# Substitutions in a nanobody designed against a Nudix hydrolase domain-containing protein

Target, a Nudix hydrolase domain-containing protein: MSTAERPHSVSVAGVIVDDAGRALLIQRRDNGQWEPPGGVLEPAETIPDALQREVLEETGMKIALPATLTGVYKNMTGLIVSLVFRCEAVDGSPTTGEETYALRWATREEVTQLADEAYAVRVLDALDAASPPAVRAHDGVRLV

Starting nanobody, numbered sequentially along the chain: EVQLVESGGGLVQAGGSLRLSCVASGIIDGLYSVAWYRQPPGNERDWVATITEKNVNYADSVKGRFTVSRDNAKNTLYLQMNSLEPEDTATYYCWDKQNDIWGQGTLVTVSS

Folding the sequences together gives this model.
Amino acid sequence: MSTAERPHSVSVAGVIVDDAGRALLIQRRDNGQWEPPGGVLEPAETIPDALQREVLEETGMKIALPATLTGVYKNMTGLIVSLVFRCEAVDGSPTTGEETYALRWATREEVTQLADEAYAVRVLDALDAASPPAVRAHDGVRLV
Amino acid sequence: EVQLVESGGGLVQAGGSLRLSCVASGIIDGLYSVAWYRQPPGNERDWVATITEKNVNYADSVKGRFTVSRDNAKNTLYLQMNSLEPEDTATYYCWDKQNDIWGQGTLVTVSS
């Protein structure tokens, strides 16, 4: 075993955007923080499958696929690479899942008030439909 | 190296108040996103409250009774706990998200 080597975890997140240009945020039950819905990419999943699963589990919403990649974000503290997609809902009304305290349709201004910079920026990139996709690094709180 | 040390725990009667402190020592940029957790005896660790640069969020079980504050000059986070109930009995921990560092905890016992 190489004790100097830690694998990266990969996560996916979907920023669902409504007709008013708001993003659906979830509040995590385990730390109270606001983020786009998402989670860990499992070994047996494709990226679109993981994206659909995480969004459905956390929000009750189904999204249209393919979704558009708007950024890739590396957490330098946690060694997590996050793939973030701009999404459109095709069915469902937002409902909380077991890991979610609350849901909120957030305006651009509300996103910056609710989330730390590291998470707010990926939502803003998605609201901007960033092209080419953003590539950013952070420490879990702030961009680095 | 950054370390977090909690203090202020102790024995208190139901209905009483305590203030916990979490002090960061070592080389630090500040406490920008920090949370309080608690672990009741024989149970899993539960989230209590989080303070960021922008806002404060509380678990439903403590809203209205607990208040988080921060003194940046002292690199200290506080948890003011009012209207304590026996269910609040736990070891309380602070966690610094940026550095992924936990304190060692401080025990709070609330007697009926």

All structures and outcomes described here come from computation, and none has been measured experimentally.

## 1. T52V and N57S

The T52V/N57S mutant's predicted affinity sinks far below the baseline, which is the starting design. Both positions lie in the binder's CDR2, where Thr52 rests against target Asp116 and Asn57 hydrogen-bonds to target Gln27. Valine replaces the threonine hydroxyl with a methyl group, and serine shortens the polar side chain at 57. The mutant has no reliable binding geometry, and the pair alone cannot show which substitution is responsible.

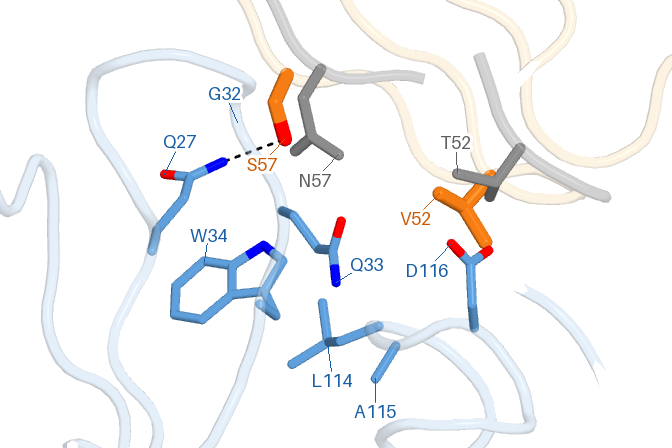
T52V and N57S near target Gln27 and Asp116, with old side chains in gray, new ones in orange and target residues in blue. In every panel, a dashed line is a polar contact in that particular model; some don't hold up in repeat predictions, and the text doesn't count them.

## 2. N57S

Within the binder, N57S alone is predicted to leave affinity about the same. The serine makes a hydrogen bond to target Gln27, just as the asparagine does, so a small hydroxyl seems sufficient here. This points to T52V as the likely source of the loss in mutant 1. The baseline keeps Asn57.

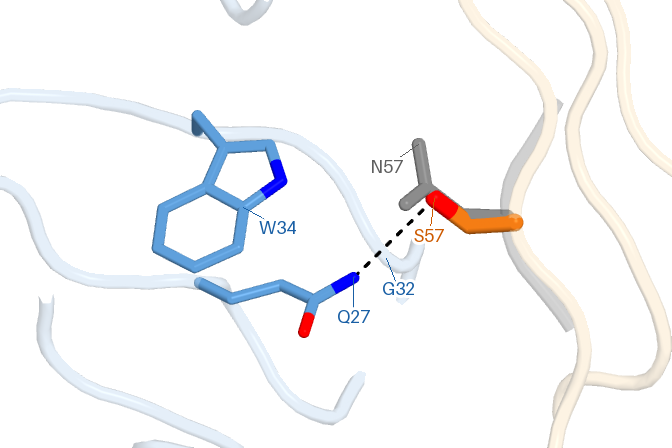
N57S beside target Gln27, Gly32 and Trp34.

## 3. N55S and N57D

For predicted binding, N55S with N57D is very harmful. In the baseline, Asn55 of CDR2 hydrogen-bonds to the backbone of target Gln113 and Leu114, in a helix. Serine may be too short to reach them, while aspartate at 57 adds a charge and removes a hydrogen-bond donor beside target Gln27. The model cannot place this mutant with confidence, and either substitution could be the cause.

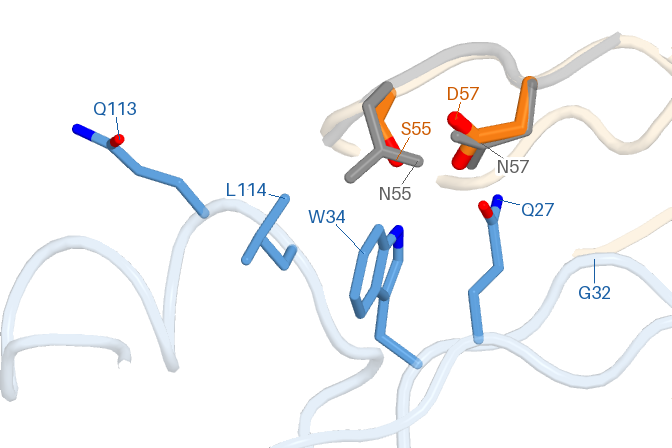
N55S and N57D near target Gln27, Gln113 and Leu114.

## 4. E53Q and Q98N

The E53Q/Q98N mutant's affinity is expected to fall well below the baseline. Binder Glu53, in CDR2, forms a salt bridge with target Arg142, which a neutral glutamine cannot do. Binder Gln98, in CDR3, hydrogen-bonds to target Asp139, lies against Asp139 and Val141, and bonds to target Thr77 through its own backbone. Asparagine keeps the amide but is one carbon shorter. No dependable complex emerges, and the loss of charge cannot be separated from the loss of reach.

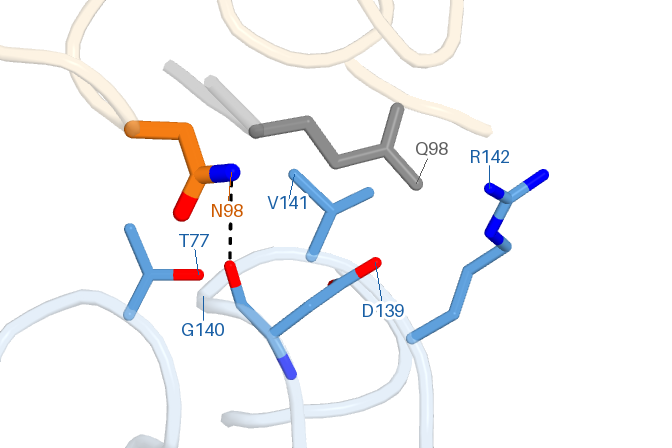
Q98N with target Thr77, Asp139, Val141 and Arg142.

## 5. K54R

The K54R substitution in CDR2 makes little difference to the binder's computed affinity. Arginine keeps the lysine's hydrogen bond to the backbone of target Thr112 and also leans on target Gln113, while binder Asn57 gains contact with target Gly32. Both long, positive side chains can evidently serve as the donor, and extra contacts need not bring a predicted gain. The baseline keeps Lys54.

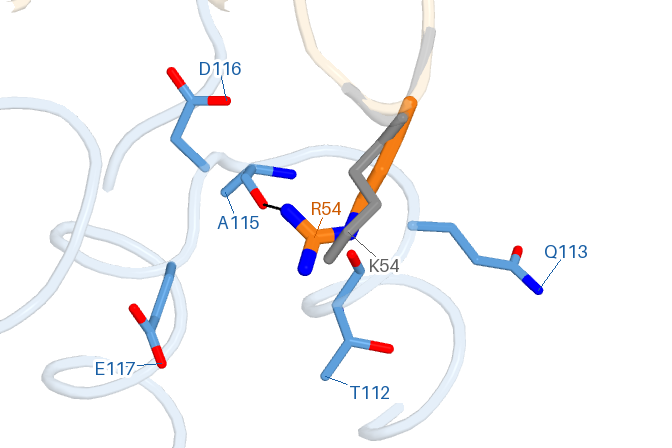
K54R beside target Thr112, Gln113 and Asp116.

## 6. Q98L

For binding to the target, Q98L is predicted to be strongly detrimental. Leucine might suit target Val141, but its side chain cannot replace the glutamine's hydrogen bond to target Asp139, and the mutant's placement becomes uncertain. A reasonable inference is that this CDR3 position needs a polar group at the right distance, which would also fit the result with the shorter asparagine in mutant 4.

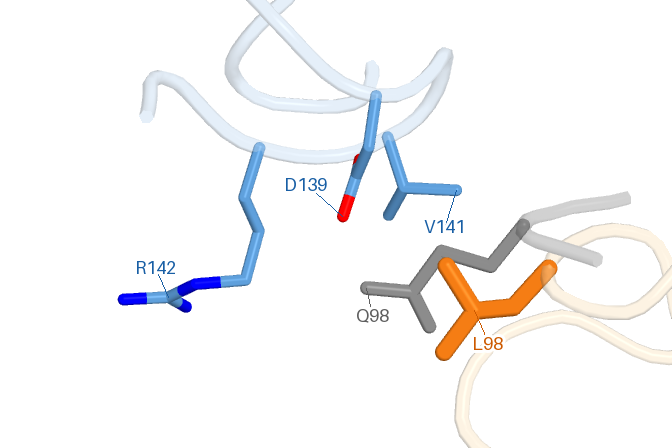
Q98L with target Asp139, Val141 and Arg142.

## 7. N55G

The N55G mutant's modelled affinity drops far below the baseline. Glycine removes the whole side chain that meets target Gln113 and Leu114, and no convincing bound arrangement is found. Since this substitution stands alone, it shows that position 55 matters. The cause could be lost contact with the target helix, a more flexible CDR2, or both.

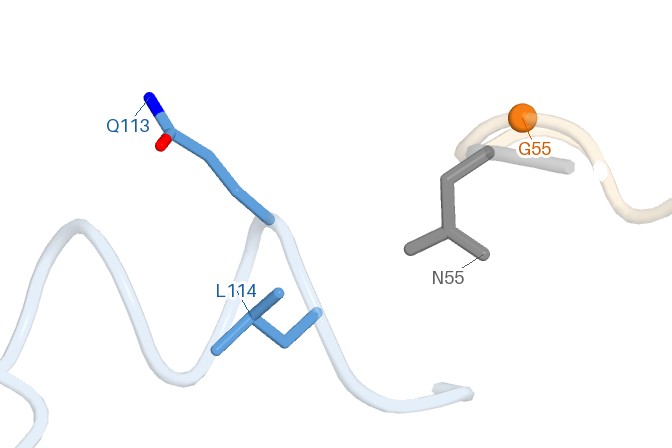
N55G beside target Gln113 and Leu114.

## 8. T52H

Within the binder, T52H sharply decreases the predicted affinity. A bulky imidazole ring replaces the small threonine next to target Asp116, and the model no longer settles on a clear binding mode. Histidine is polar but large, whereas the valine of mutant 1 is similar in size to threonine but nonpolar. The position may therefore need both compactness and a hydroxyl.

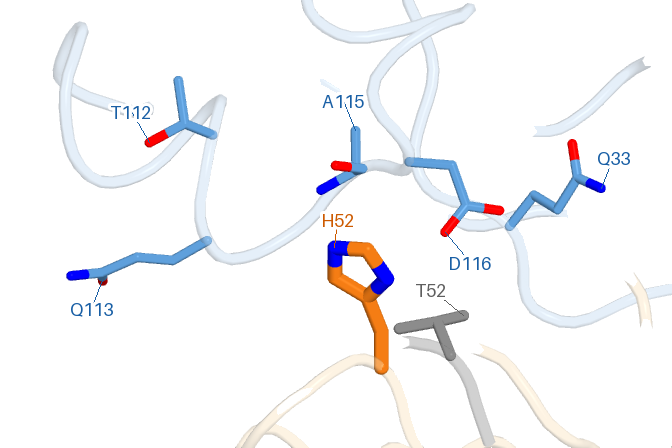
T52H near target Gln33, Gln113 and Asp116.

## 9. K54L and N55T

For predicted binding, K54L with N55T is highly damaging. Both positions face the target helix carrying Thr112 to Leu114. A leucine side chain cannot donate the hydrogen bond that Lys54 gives to the Thr112 backbone, and threonine is shorter and more branched than Asn55. The resulting complex is too uncertain to interpret. Given the sensitivity of position 55, this says little about leucine at 54 by itself.

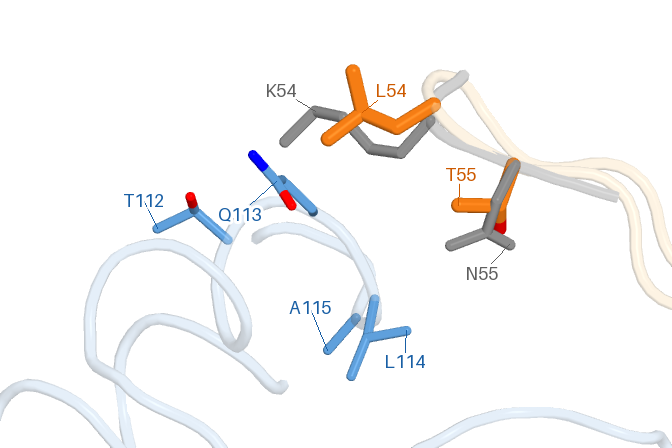
K54L and N55T beside target Thr112, Gln113 and Leu114.

## 10. N55V and N57M

The N55V/N57M mutant's affinity is predicted to lie far beneath the baseline. Two CDR2 amides, one bonding to the backbone of target Gln113 and Leu114 and the other to target Gln27, give way to hydrophobic side chains. No trustworthy geometry results. Nonpolar groups plausibly suit these polar partners poorly, although their separate effects are unknown.

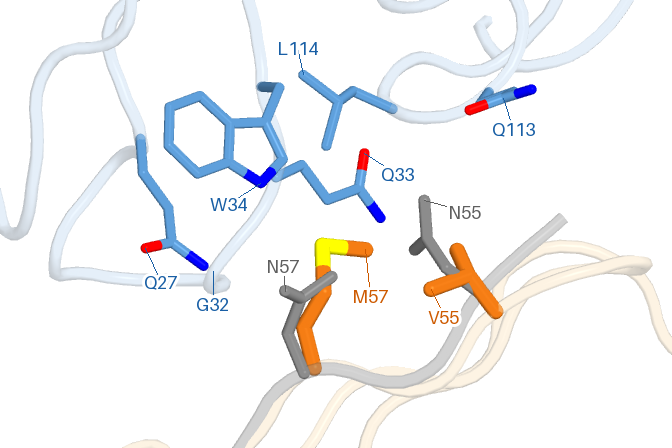
N55V and N57M, laid onto the earlier design's pose, near target Gln27, Gln113 and Leu114.

## 11. N57D and Q98L

Together, N57D and Q98L greatly reduce the binder's computed affinity. They alter the partners of target Gln27 and Asp139, respectively, and leave the binder without a well-defined position on the target. Q98L already causes a large predicted loss alone, so it is enough to account for this one. Aspartate at 57 remains unresolved.

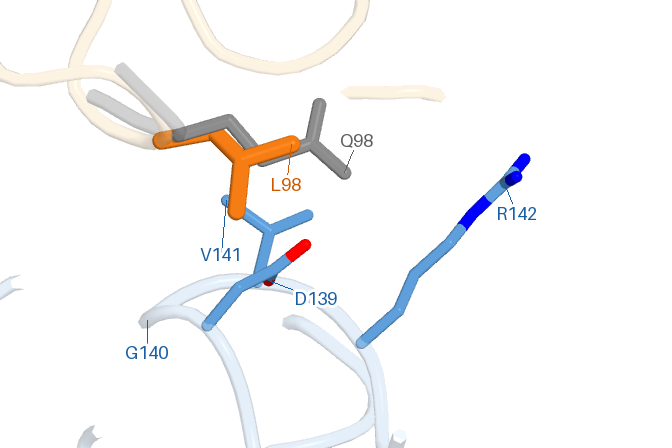
Q98L, laid onto the earlier design's pose, with target Asp139, Val141 and Arg142.

## 12. Y32D and N57T

For binding to the target, Y32D with N57T is expected to be very unfavorable. Binder Tyr32, in CDR1, lies against target Arg142. Aspartate might seem a natural partner for arginine, but it gives up the ring's broad surface in a region that also holds target Asp139. Threonine at 57 offers target Gln27 a hydroxyl, as serine does, but adds a branch. With no credible complex to inspect, neither substitution can be singled out.

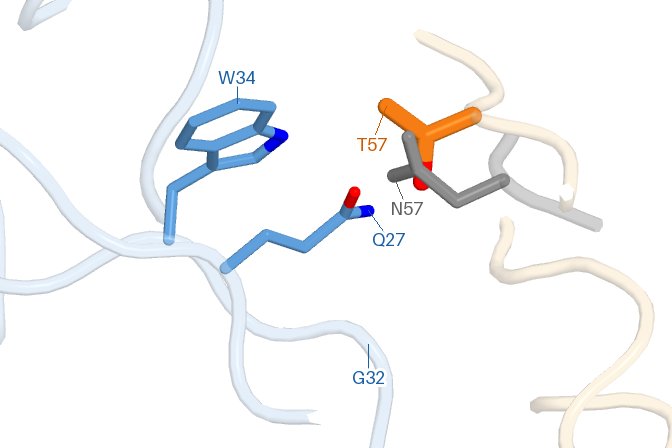
N57T beside target Gln27, Gly32 and Trp34.

## 13. Y32K and N55G

The Y32K/N55G mutant's predicted affinity falls far short of the baseline. Lysine at binder position 32 could be repelled by target Arg142, and glycine again removes the side chain facing target Gln113 and Leu114. The bound arrangement is unresolved. Because N55G suffices for such a loss, the lysine cannot be judged from this mutant.

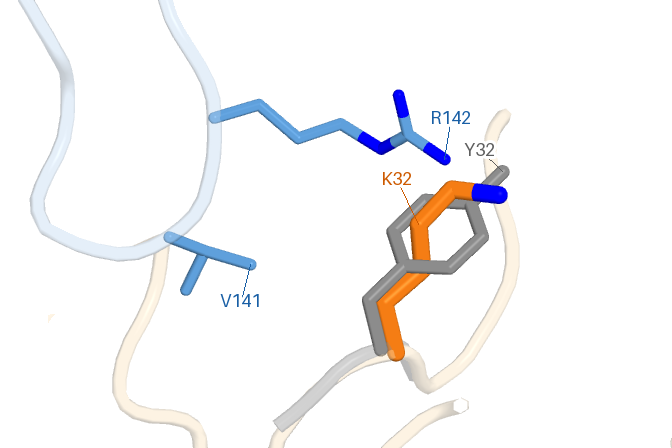
Y32K beside target Val141 and Arg142.

## 14. Y32L and K54R

Within the binder, Y32L with K54R increases the predicted affinity. Where Tyr32 touches only target Arg142, leucine nestles against both Val141 and Arg142. Arg54 keeps the hydrogen bond to the target Thr112 backbone and adds contact with Gln113.

K54R alone is about neutral in mutant 5, so the gain probably comes from leucine, by itself or in concert with the arginine. Its branched hydrocarbon plausibly fits the valine and the nonpolar stem of the target arginine. Both substitutions enter the baseline.

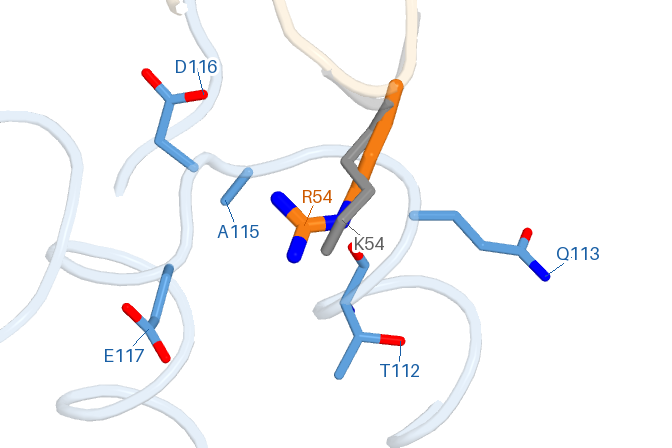
K54R with target Thr112, Gln113 and Asp116.

## 15. N57S

For predicted binding, N57S is beneficial on this baseline. Here Asn57 hydrogen-bonds to target Gln27 and to the backbone of target Gly32, which it also presses against. Serine keeps only the Gln27 bond. Elsewhere, binder framework residue Asp60 gains a backbone hydrogen bond and side-by-side contact with target Tyr101. Binder Thr50 stops touching target Gln33, and Asn55 loses its bonds to the Gln113 and Leu114 backbone.

The smaller side chain may let the binder settle slightly differently, though these mixed changes do not fully explain the gain. The same substitution is neutral in mutant 2, so its effect depends on the surrounding sequence. Ser57 joins the baseline.

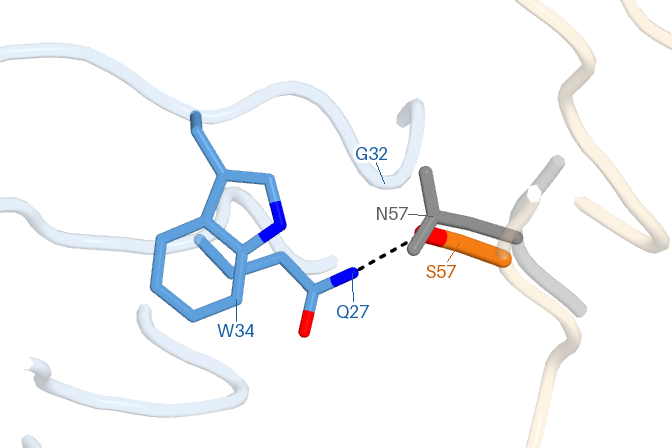
N57S near target Gln27, Gly32 and Trp34.

## 16. L32E

The L32E mutant's affinity is predicted to sink far below the baseline. Glutamate replaces the binder leucine lying on target Val141 and Arg142, and the model finds no secure placement. Although a salt bridge with Arg142 is conceivable, binder Glu53 already supplies one. Position 32 seems to need nonpolar surface instead, in keeping with the results for tyrosine, leucine and the mutants carrying aspartate or lysine.

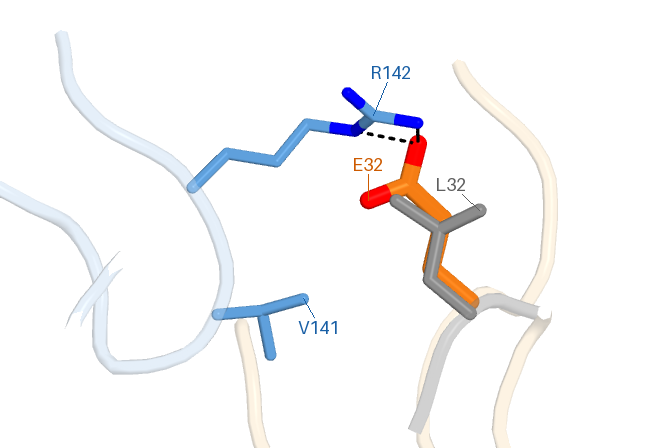
L32E beside target Val141 and Arg142.

## 17. T52V

Within the binder, T52V alone greatly decreases the modelled affinity. In this baseline Thr52 only grazes target Gln33 and Asp116, yet exchanging its hydroxyl for a methyl leaves no reliable complex. Such light contacts do not explain so large an effect. The hydroxyl may support the shape of CDR2 or suit the polar surroundings, while histidine may be too large for the same role. The baseline keeps Thr52.

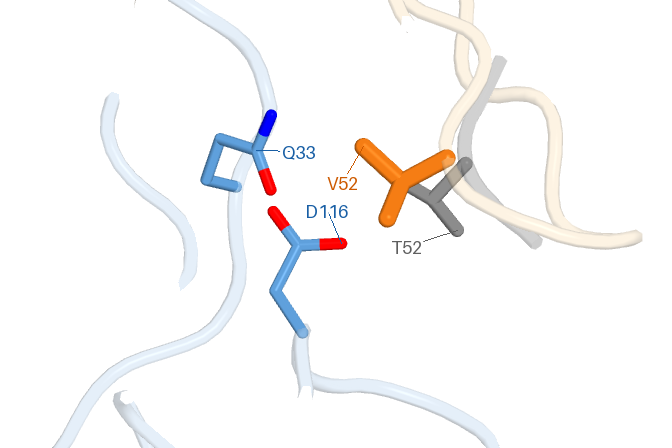
T52V, laid onto the earlier design's pose, near target Gln33 and Asp116.

## The resulting design

The overall best design is mutant 15, which carries Y32L, K54R and N57S. Its interface is modelled with confidence, and its predicted binding is far better than that of the starting nanobody.

Final sequence: EVQLVESGGGLVQAGGSLRLSCVASGIIDGLLSVAWYRQPPGNERDWVATITERNVSYADSVKGRFTVSRDNAKNTLYLQMNSLEPEDTATYYCWDKQNDIWGQGTLVTVSS

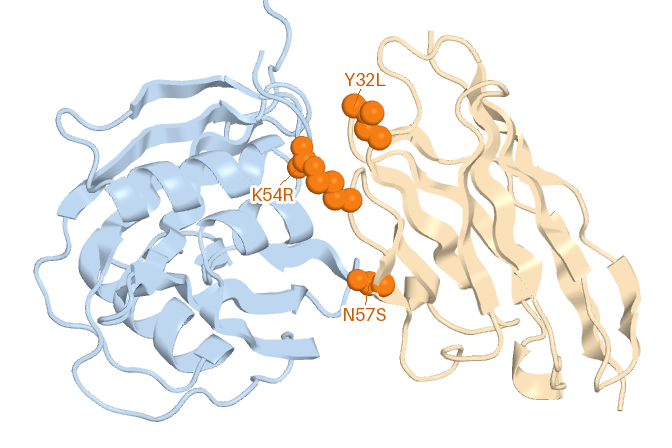
The final complex, with the target in pale blue, the binder in pale orange and the Y32L, K54R and N57S side chains as orange spheres.

## What this target wants from a binder

At the target loop from Asp139 to Arg142, the predictions favor a mixture of nonpolar and polar partners: leucine at binder position 32 against Val141 and Arg142, and glutamine at 98 bonding to Asp139. Binder Glu53 pairs with Arg142, though it is never varied alone.

In CDR2, the predictions favor threonine at 52, a long positive donor at 54 for the target Thr112 backbone, asparagine at 55 and a small polar residue at 57 for target Gln27, with serine best once Leu32 and Arg54 are present. Every mutant that replaces Asn55 fares poorly, yet in the final design it simply rests on target Leu114, so its value may lie in fit or loop shape more than in its original hydrogen bonds.

Several untested binder positions complete the modelled interface. Tyr37, Trp47 and Thr50 hydrogen-bond to the target backbone at Asp30 and Asn31, and Trp47 and Asp60 meet target Tyr101. Binder Ser33 bonds to target Gln33 and Asp116, while Lys97 forms a salt bridge with Asp116 and bonds to the target Gly140 backbone. Binder Asp29 sits near the like-charged target Asp139, a possible remaining weakness.

The predictions argue most clearly against glutamate at binder position 32, valine or histidine at 52, glycine at 55 and leucine at 98, each of which causes a large computed loss on its own.